The target is a Macro domain-containing protein, possibly just one domain of it.

Target sequence: MYKNQYGLEIHLIKGDITEVEADAIVNAANSYLQHGGGVAYTIVKKGGYVIQKESDEYVEKHGPVPVGEVAVTSAGKLKAKYVIHAVGPRYGIESEDKLESAISKSLLKADELSLTSIALPAISTGIYGYPYEICARVMANVLRNYKPVTLRKVIVCLYSQDAYDVFKEVFDSILKS

Starting minibinder: NPLKKLKKLRKKIKKLIKDGKVKKEEVKKLFKEAVKEVKEYFESHDEEEEEEYFKVINELFDLIYEAHKILAQ

This is the structural model for those sequences.
């Protein structure tokens, strides 16, 4: 467990983010919110099709979600009030400032919704190709400097042991000091 | 099956972008077909080839996004 200078608790866990209990769960989404694979598919499968339906309604009303931006739906049957759909960058195509934006806007959205806890995956590290080390460094720097309003706890949930080990090493370096 | 159809749509949009032939009505039709196939994937409850669906679906919609950006220029 880590804590930033503002008292925000940061927990690093290995597990399935769809089983985490938090006020919001962050999805690693594409711009059209078509949740057809990876954590996005599992979120809709476990949470219910209402998440995909609300995603479709959002895109119809607002257009696609730009890279580095977020959208909100209900969480259906998940142990959360909301899903925050964060659109991260593709490695070699969009810059890591878009990764910083996707992470920071997820936290800001949780505060806007007056939430106390949020679960984050390793955004952009699946098929979008960002190395775990880069994602961990960007995320650690965002978390270190984030001044919460209502948010008190961030749960960073990594599916694989390899991802967890990389994140732990980077978080120990950046967040323990 | 939805995976085959999604792969065909991916190939088609890649070619339209490469050839500089992105047109509003073609992208709109392709988008609607892609959304339909994702819905059929959810309804199939078939978890075989889940990682291939993951790759194809995300790449397809990223290409559709690029096509819309071209149309907005």
């Amino acid at each position: 467990m880590y804590k930033n200078q503002y008292g925000l608790e940061i927990h690093l866990i290995k597990g399935d983010i769809t089983e985490v209990e938090a006020d919001a769960i962050v999805n690693a989404a594409n711009s059209y919110l078509q949740h057809g694979g990876g954590v996005a598919y599992t979120i809709v499968k476990k949470g219910g099709y209402v998440i995909q339906k609300e995603s479709d309604e959002y895109v119809e009303k607002h257009g696609p979600v730009p890279v580095g931006e977020v959208a909100v739906t209900s969480a259906g049957k998940l142990k959360a009030k909301y899903v925050i759909h964060a659109v991260g960058p593709r490695y070699g195509i969009e810059s890591e400032d878009k990764l910083e934006s996707a992470i920071s806007k997820s936290l800001l959205k949780a505060d806007e919704l007056s939430l106390t806890s949020i679960a984050l995956p390793a955004i952009s590290t699946g098929i979008y190709g960002y190395p775990y080390e880069i994602c961990a460094r960007v995320m650690a720097n965002v978390l270190r400097n984030y001044k919460p309003v209502t948010l008190r706890k961030v749960i960073v949930c990594l599916y694989s042991q390899d991802a967890y080990d990389v994140f732990k090493e980077v978080f120990d370096s950046i967040l323990k000091s | 099956n939805p995976l085959k159809k999604l792969k065909k749509l991916r190939k088609k949009i890649k070619k339209l972008i490469k050839d500089g032939k992105v047109k509003k009505e073609e992208v709109k039709k392709l988008f609607k077909e892609a959304v339909k196939e994702v819905k059929e994937y959810f309804e199939s409850h078939d978890e075989e080839e889940e990682e291939e669906y993951f790759k194809v679906i995300n790449e397809l919609f990223d290409l559709i996004y690029e096509a819309h950006k071209i149309l907005a220029q």

All structures and binding changes here are computed predictions, not experimental observations.

What does D62→L do, when this aspartate on the binder's helix 3 lies against the target's R90 and Y128 and hydrogen-bonds to the tyrosine? Computed binding falls steeply, and the design has no reliable placement on the target. Leucine can neither accept that hydrogen bond nor complement the arginine's positive charge, which probably explains the loss. The starting design remains the incumbent, the best so far.

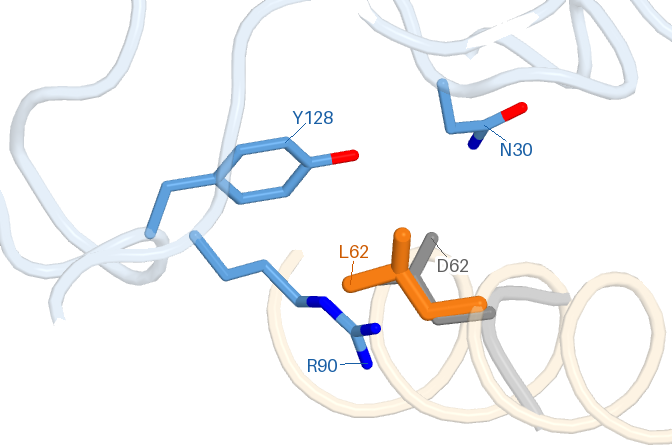
D62→L beside the target's N30, R90 and Y128, with the old side chain in gray, the new one in orange and target residues in blue. Throughout, dashed lines are the polar contacts of just the one model drawn; some don't hold up in repeat predictions, and the text doesn't count them.

The binder's Y41, on helix 2, rests on the target's G36 and on the target's own Y41. How does Y41→F fare? It is predicted to weaken binding, and is dropped. The pose becomes uncertain. Only a hydroxyl has been removed, so a polar group on this ring may be useful, although the starting contacts show no hydrogen bond to account for that.

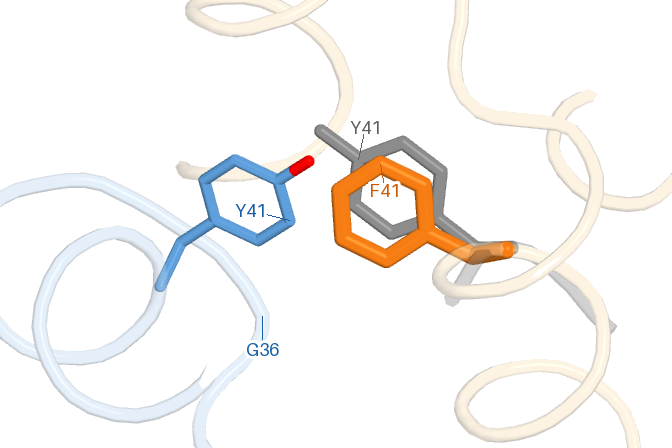
Y41→F on the binder, with the target's G36 and Y41.

On helix 3, the binder's F54 covers the target's G37, G38 and I127. Which way does F54→E move things? The design is superior by the score and becomes the incumbent. Glutamate still reaches G37 and I127 but leaves G38. A glycine-rich loop exposes backbone amides, which may suit a flexible acidic side chain more than a bulky ring, though no new side-chain hydrogen bond appears to confirm this.

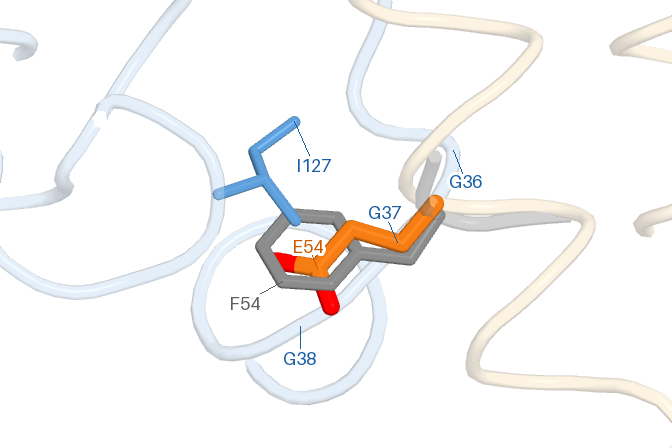
F54→E next to the target's G36, G37, G38 and I127.

What about Y53→S + F61→I, both on helix 3? The binder's Y53 only grazes the target's G36, while its F61 sits against the target's Y32 and Q34. This is a much poorer predicted binder, without a dependable pose, and the incumbent stays. Losing the flat ring against Y32 seems the likelier cause, but the two mutations cannot be separated.

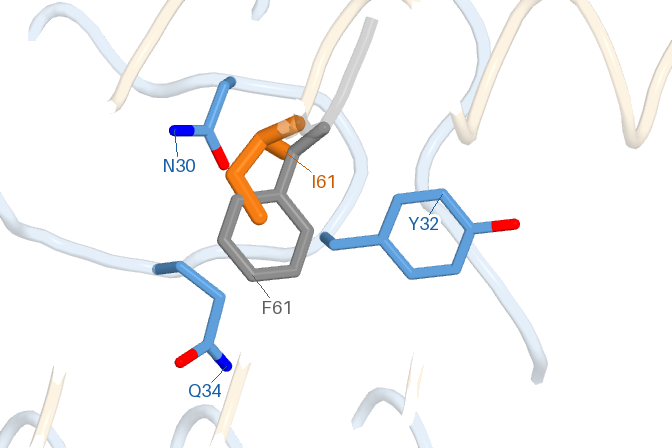
F61→I with the target's N30, Y32 and Q34.

The binder's I57, also on helix 3, leans on the target's G36. What follows from I57→N? Computed binding drops sharply, so the incumbent is kept. No trustworthy pose emerges. In this particular design the nonpolar contact may help seat the helix, but the contacts alone do not explain so large an effect.

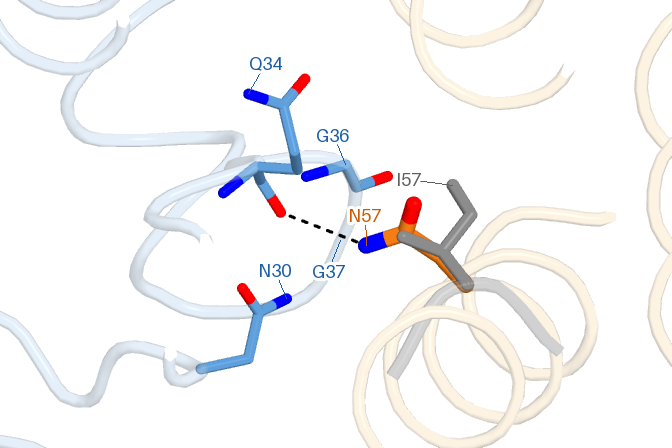
I57→N among the target's N30, Q34, G36 and G37.

How does Y41→W + E54→K + N58→Y compare? The binder's Y41 touches the target's Y41, E54 touches the target's G37 and I127, and N58, on helix 3, hydrogen-bonds to the target's N30 while contacting I127. The combination is far inferior by the score and is discarded. Its position on the target is unresolved. Reversing the charge at 54 or replacing a small hydrogen-bonding amide with a large ring at 58 could each be costly, but no single mutation can be blamed.

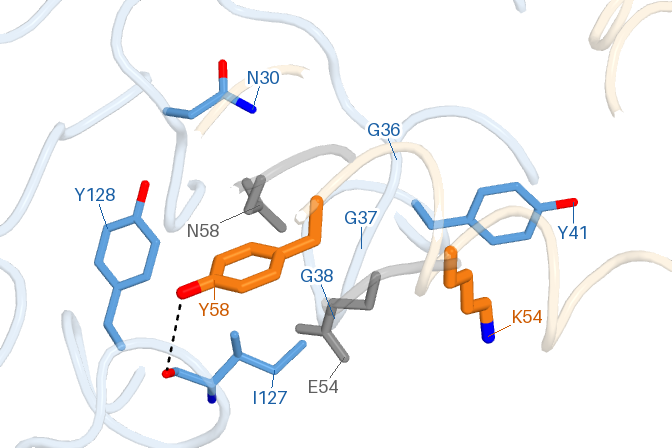
E54→K and N58→Y, with the target's N30, G36, G37, G38, Y41, I127 and Y128.

What happens with V35→M + E54→L + D62→V? The binder's V35, on helix 2, brushes the target's Q34, and E54 meets the target's G37 and I127. D62 forms a salt bridge with the target's R90 and a hydrogen bond with its Y128. These mutations are predicted to weaken binding greatly, and none is kept. The model finds no convincing pose. Removing the carboxylate at 62 is a plausible cause, given what leucine did there alone, though the other mutations may contribute.

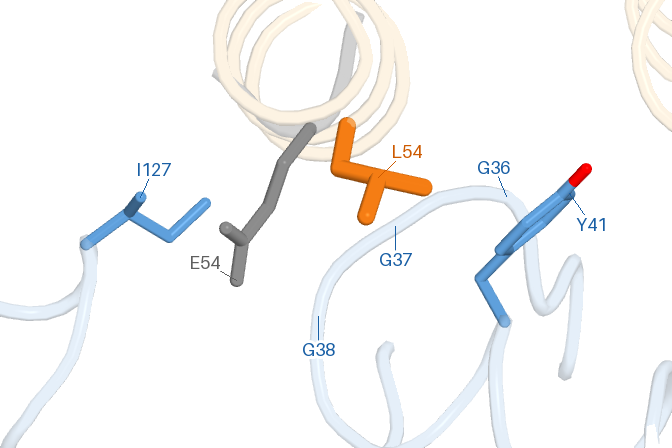
E54→L laid onto the incumbent's pose, with the target's G36, G37, G38, Y41 and I127.

The binder's H45 sits in the loop between helices 2 and 3, with no lasting contact to the target. Does H45→Y make a difference? Computed binding is about unchanged, and the incumbent stands. The tyrosine merely skims the target's K45, presumably too lightly to matter.

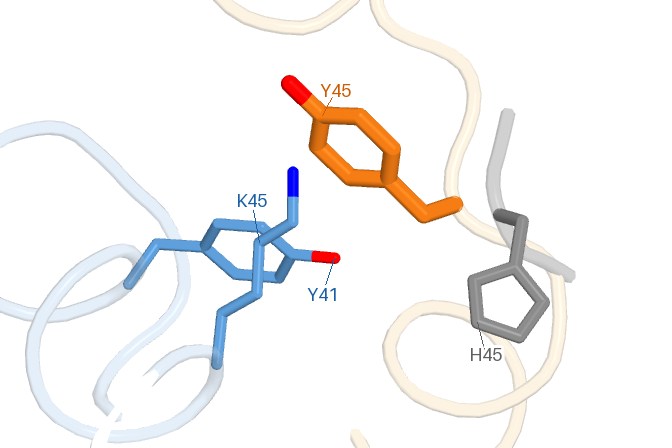
H45→Y near the target's Y41 and K45.

Where does F42→H + I64→L lead? The binder's F42, on helix 2, nestles against the target's Y41, V44 and Y49, and I64, on helix 3, contacts the target's Y32. The result is a far better predicted binder and the new incumbent. H42 keeps Y41 and V44, trades Y49 for Q52, and hydrogen-bonds to the backbone of the target's H35. L64 stays on Y32, while the binder's H68 gives up its contact and hydrogen bond with Y32 and meets the target's P64 instead. A ring that both packs and satisfies a backbone group is an attractive explanation, but the leucine may share the credit.

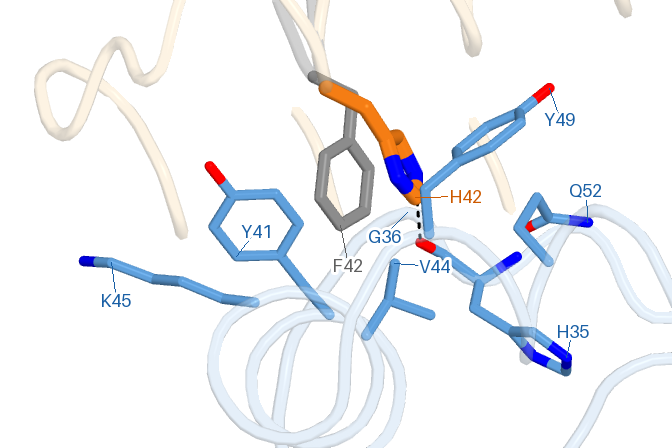
F42→H with the target's H35, G36, Y41, V44, K45, Y49 and Q52.

What comes of F31→L + Y41→W + H68→Y? On helix 2, the binder's F31 touches the target's Y32, and its Y41 touches the target's G36 and Y41. On helix 3, H68 rests on the target's P64. Computed binding goes up, and this design takes over as incumbent. Each new residue keeps its predecessor's partners, and the binder's E50 regains contact with the target's Y41. The larger rings at 41 and 68 may cover those partners more fully, though the gain belongs to the three mutations together. Tryptophan at 41 was also part of an earlier discarded design, so it is evidently not harmful in every setting.

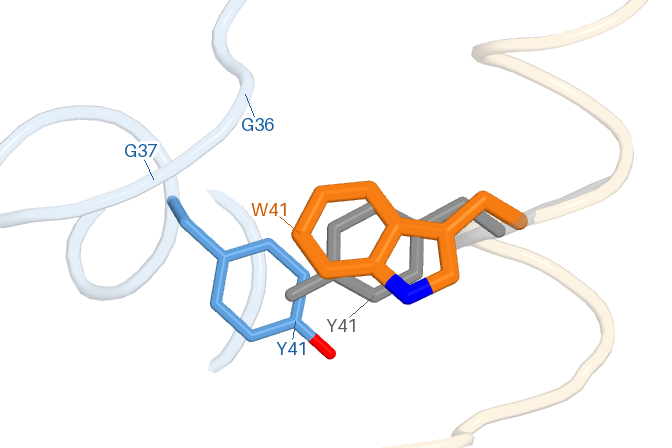
Y41→W on the binder, beside the target's G36, G37 and Y41.

In this incumbent, the binder's V35 contacts the target's Q34 and I57 contacts its G36. How does V35→K + I57→N turn out? The pair is level with the incumbent by the score and is not adopted. K35 reaches the target's D56 as well as Q34, and N57 stays on G36 while hydrogen-bonding to the Q34 backbone. The binder's W41 gains a hydrogen bond to the G36 backbone, and its H45 and Y53 make new contacts, but E47 loses its salt bridge to the target's K45 and E50 leaves the target's Y41. Gains and losses may cancel. Asparagine at 57 was very costly earlier, so its effect appears to depend on the surrounding residues.

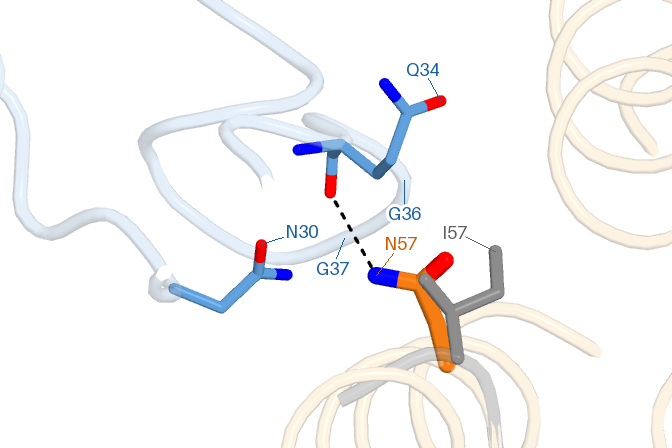
I57→N with the target's N30, Q34, G36 and G37.

And K39→Q + L64→R? The binder's K39, on helix 2, hardly reaches the target's Y49, whereas L64 lies against the target's Y32. The design is much inferior by the score and is set aside. It has no well-defined pose. A long, charged arginine probably fits poorly where isoleucine and leucine both sat against the tyrosine, although the glutamine is not tested alone.

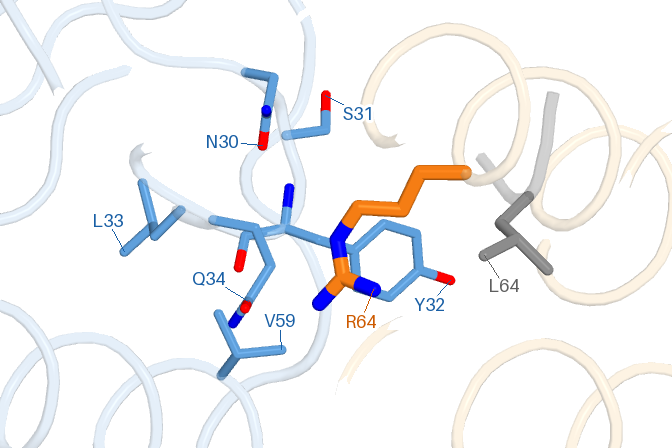
L64→R laid onto the incumbent's pose, with the target's N30, S31, Y32, L33, Q34 and V59.

What does H45→Y do in the present incumbent, whose loop histidine still has no steady partner on the target? Predicted binding holds about even, and the histidine is kept. Y45 now lies against the target's Y41, but the binder's E50 loses that same partner and the salt bridge from E47 to the target's K45 disappears. The new contact seems to replace old ones without adding to them.

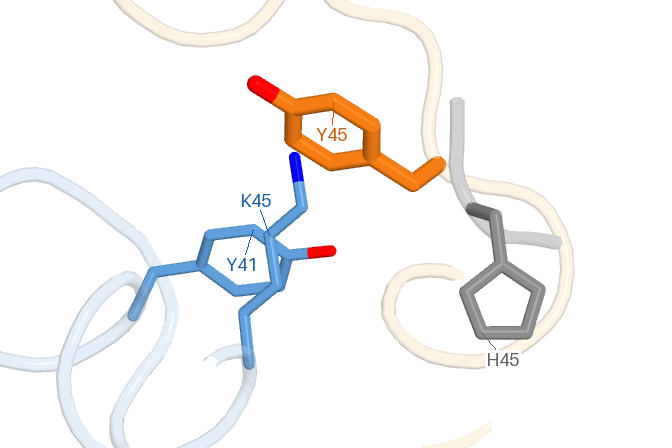
H45→Y beside the target's Y41 and K45.

How does V35→K behave alone, replacing the binder's valine that touches the target's Q34? It is neither a better nor a poorer predicted binder, so valine stays. Lysine keeps the Q34 contact, this time without reaching D56. Its hydrocarbon stem can probably stand in for valine. This also suggests that lysine was not masking a large penalty from N57 when the two were paired.

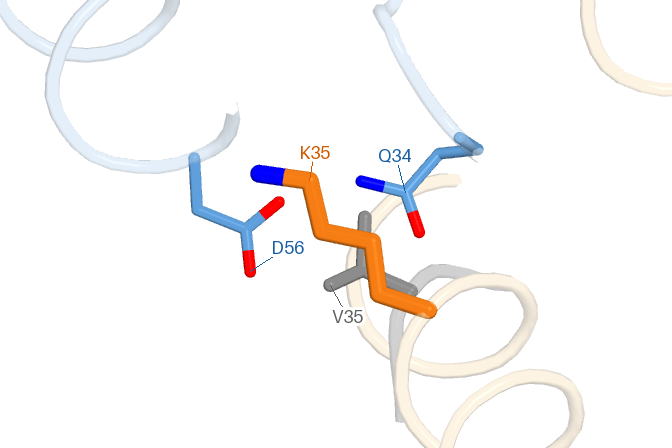
V35→K with the target's Q34 and D56.

The binder's L31 rests on the target's Y32. What is the effect of L31→E? Computed binding stays roughly where it was, as does the incumbent. Glutamate keeps the contact and adds a hydrogen bond to Y32, and the backbone of the binder's L64 forms one to Y32 too. The cost of drawing a charged group partly out of water may offset those bonds.

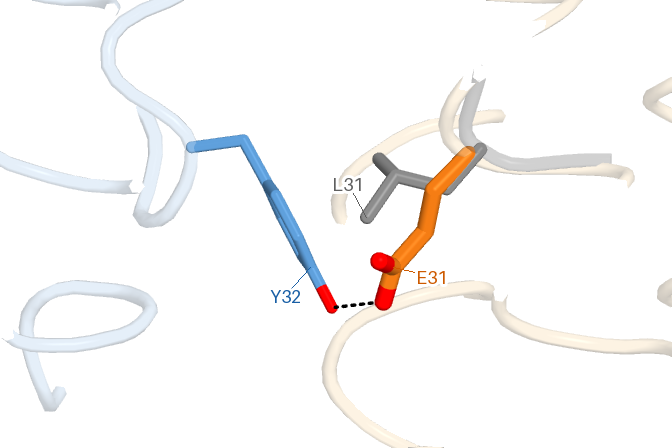
L31→E against the target's Y32.

What of H45→Y + I57→N, which joins a binder loop position with no stable contact to a helix position resting on the target's G36? The two together are predicted to leave binding about the same, and are not carried forward. Y45 meets the target's Y41, and N57 exchanges its G36 contact for a hydrogen bond to the Q34 backbone. The binder's W41 hydrogen-bonds to the G36 backbone, Y53 touches G36 and E54 touches G38. Again the binder's E47 and E50 lose their partners, so this looks like another even trade.

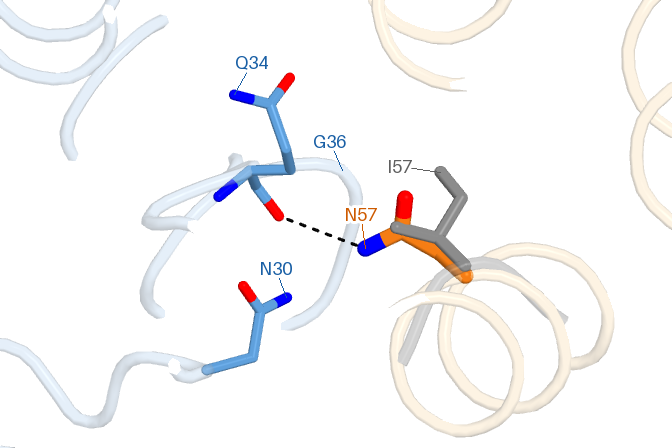
I57→N beside the target's N30, Q34 and G36.

The binder's K39 makes only glancing contact with the target's Y49. How does K39→P perform? Computed binding goes down, and lysine is retained. Proline has no steady contact with the target. The binder's W41 hydrogen-bonds to the G36 backbone and its H45 to the target's Y41, while E47 and E50 lose their contacts. Similar shifts cost little in other designs, so the likelier cause is that proline, lacking a backbone amide hydrogen, disturbs helix 2.

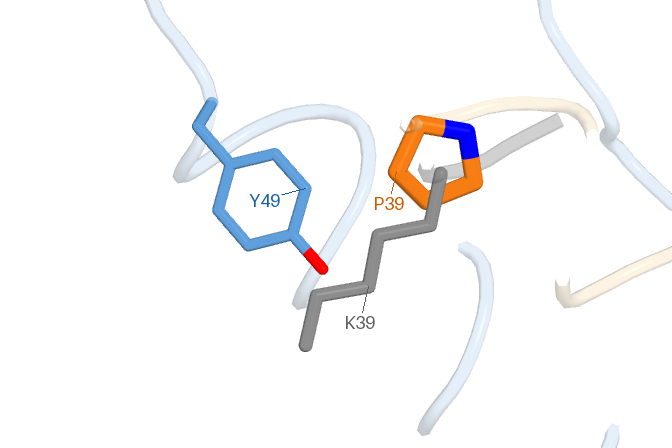
K39→P near the target's Y49.

The best design overall therefore carries F31→L + Y41→W + F42→H + F54→E + I64→L + H68→Y. It is a far better predicted binder than the starting design, and its interface is modelled with confidence.

Final minibinder: NPLKKLKKLRKKIKKLIKDGKVKKEEVKKLLKEAVKEVKEWHESHDEEEEEEYEKVINELFDLLYEAYKILAQ

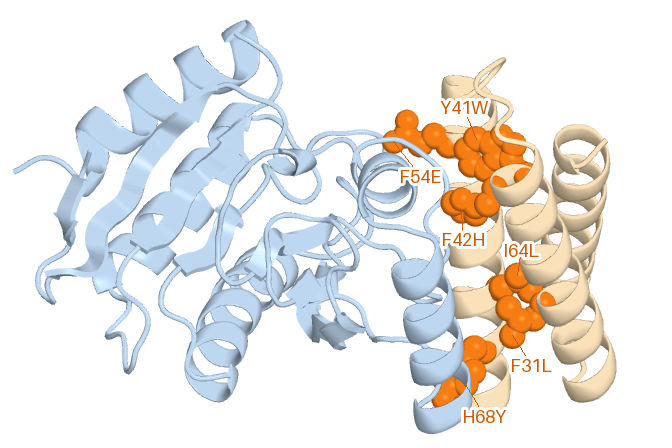
The whole final complex, with the target in pale blue, the binder in pale orange and the side chains that differ from the start as orange spheres.

What, then, does this target want from a binder? Along helix 3, the predictions favor aspartate at 62, facing the target's R90 and Y128, with E66 also pairing with R90. They prefer glutamate to phenylalanine at 54, beside the target's glycine-rich loop, where the final model shows a backbone-to-backbone hydrogen bond with G36. The small amide of N58, bonded to the target's N30, is worth keeping. Around the target's Y32, the favored design places rings at 61 and 65 and leucines at 31 and 64, with tyrosine at 68 on the target's P64.

On helix 2, the predictions favor tryptophan at 41, over the target's G36 and Y41, and histidine at 42, which combines packing with a hydrogen bond to the target's H35 backbone. Both arrived alongside other mutations, so their individual worth is uncertain. Binder positions 31, 35 and 45 accept glutamate, lysine and tyrosine respectively with little predicted change, while isoleucine is the safer choice at 57 because asparagine is tolerated only in some backgrounds.

The predictions argue against a hydrophobic residue at 62, phenylalanine at 41 and proline at 39. Less directly, from combined mutations, they warn against lysine or leucine at 54, a large ring at 58, losing the ring at 61 and arginine at 64. An extra hydrogen bond is not enough by itself, since several designs gain one with no rise in computed binding.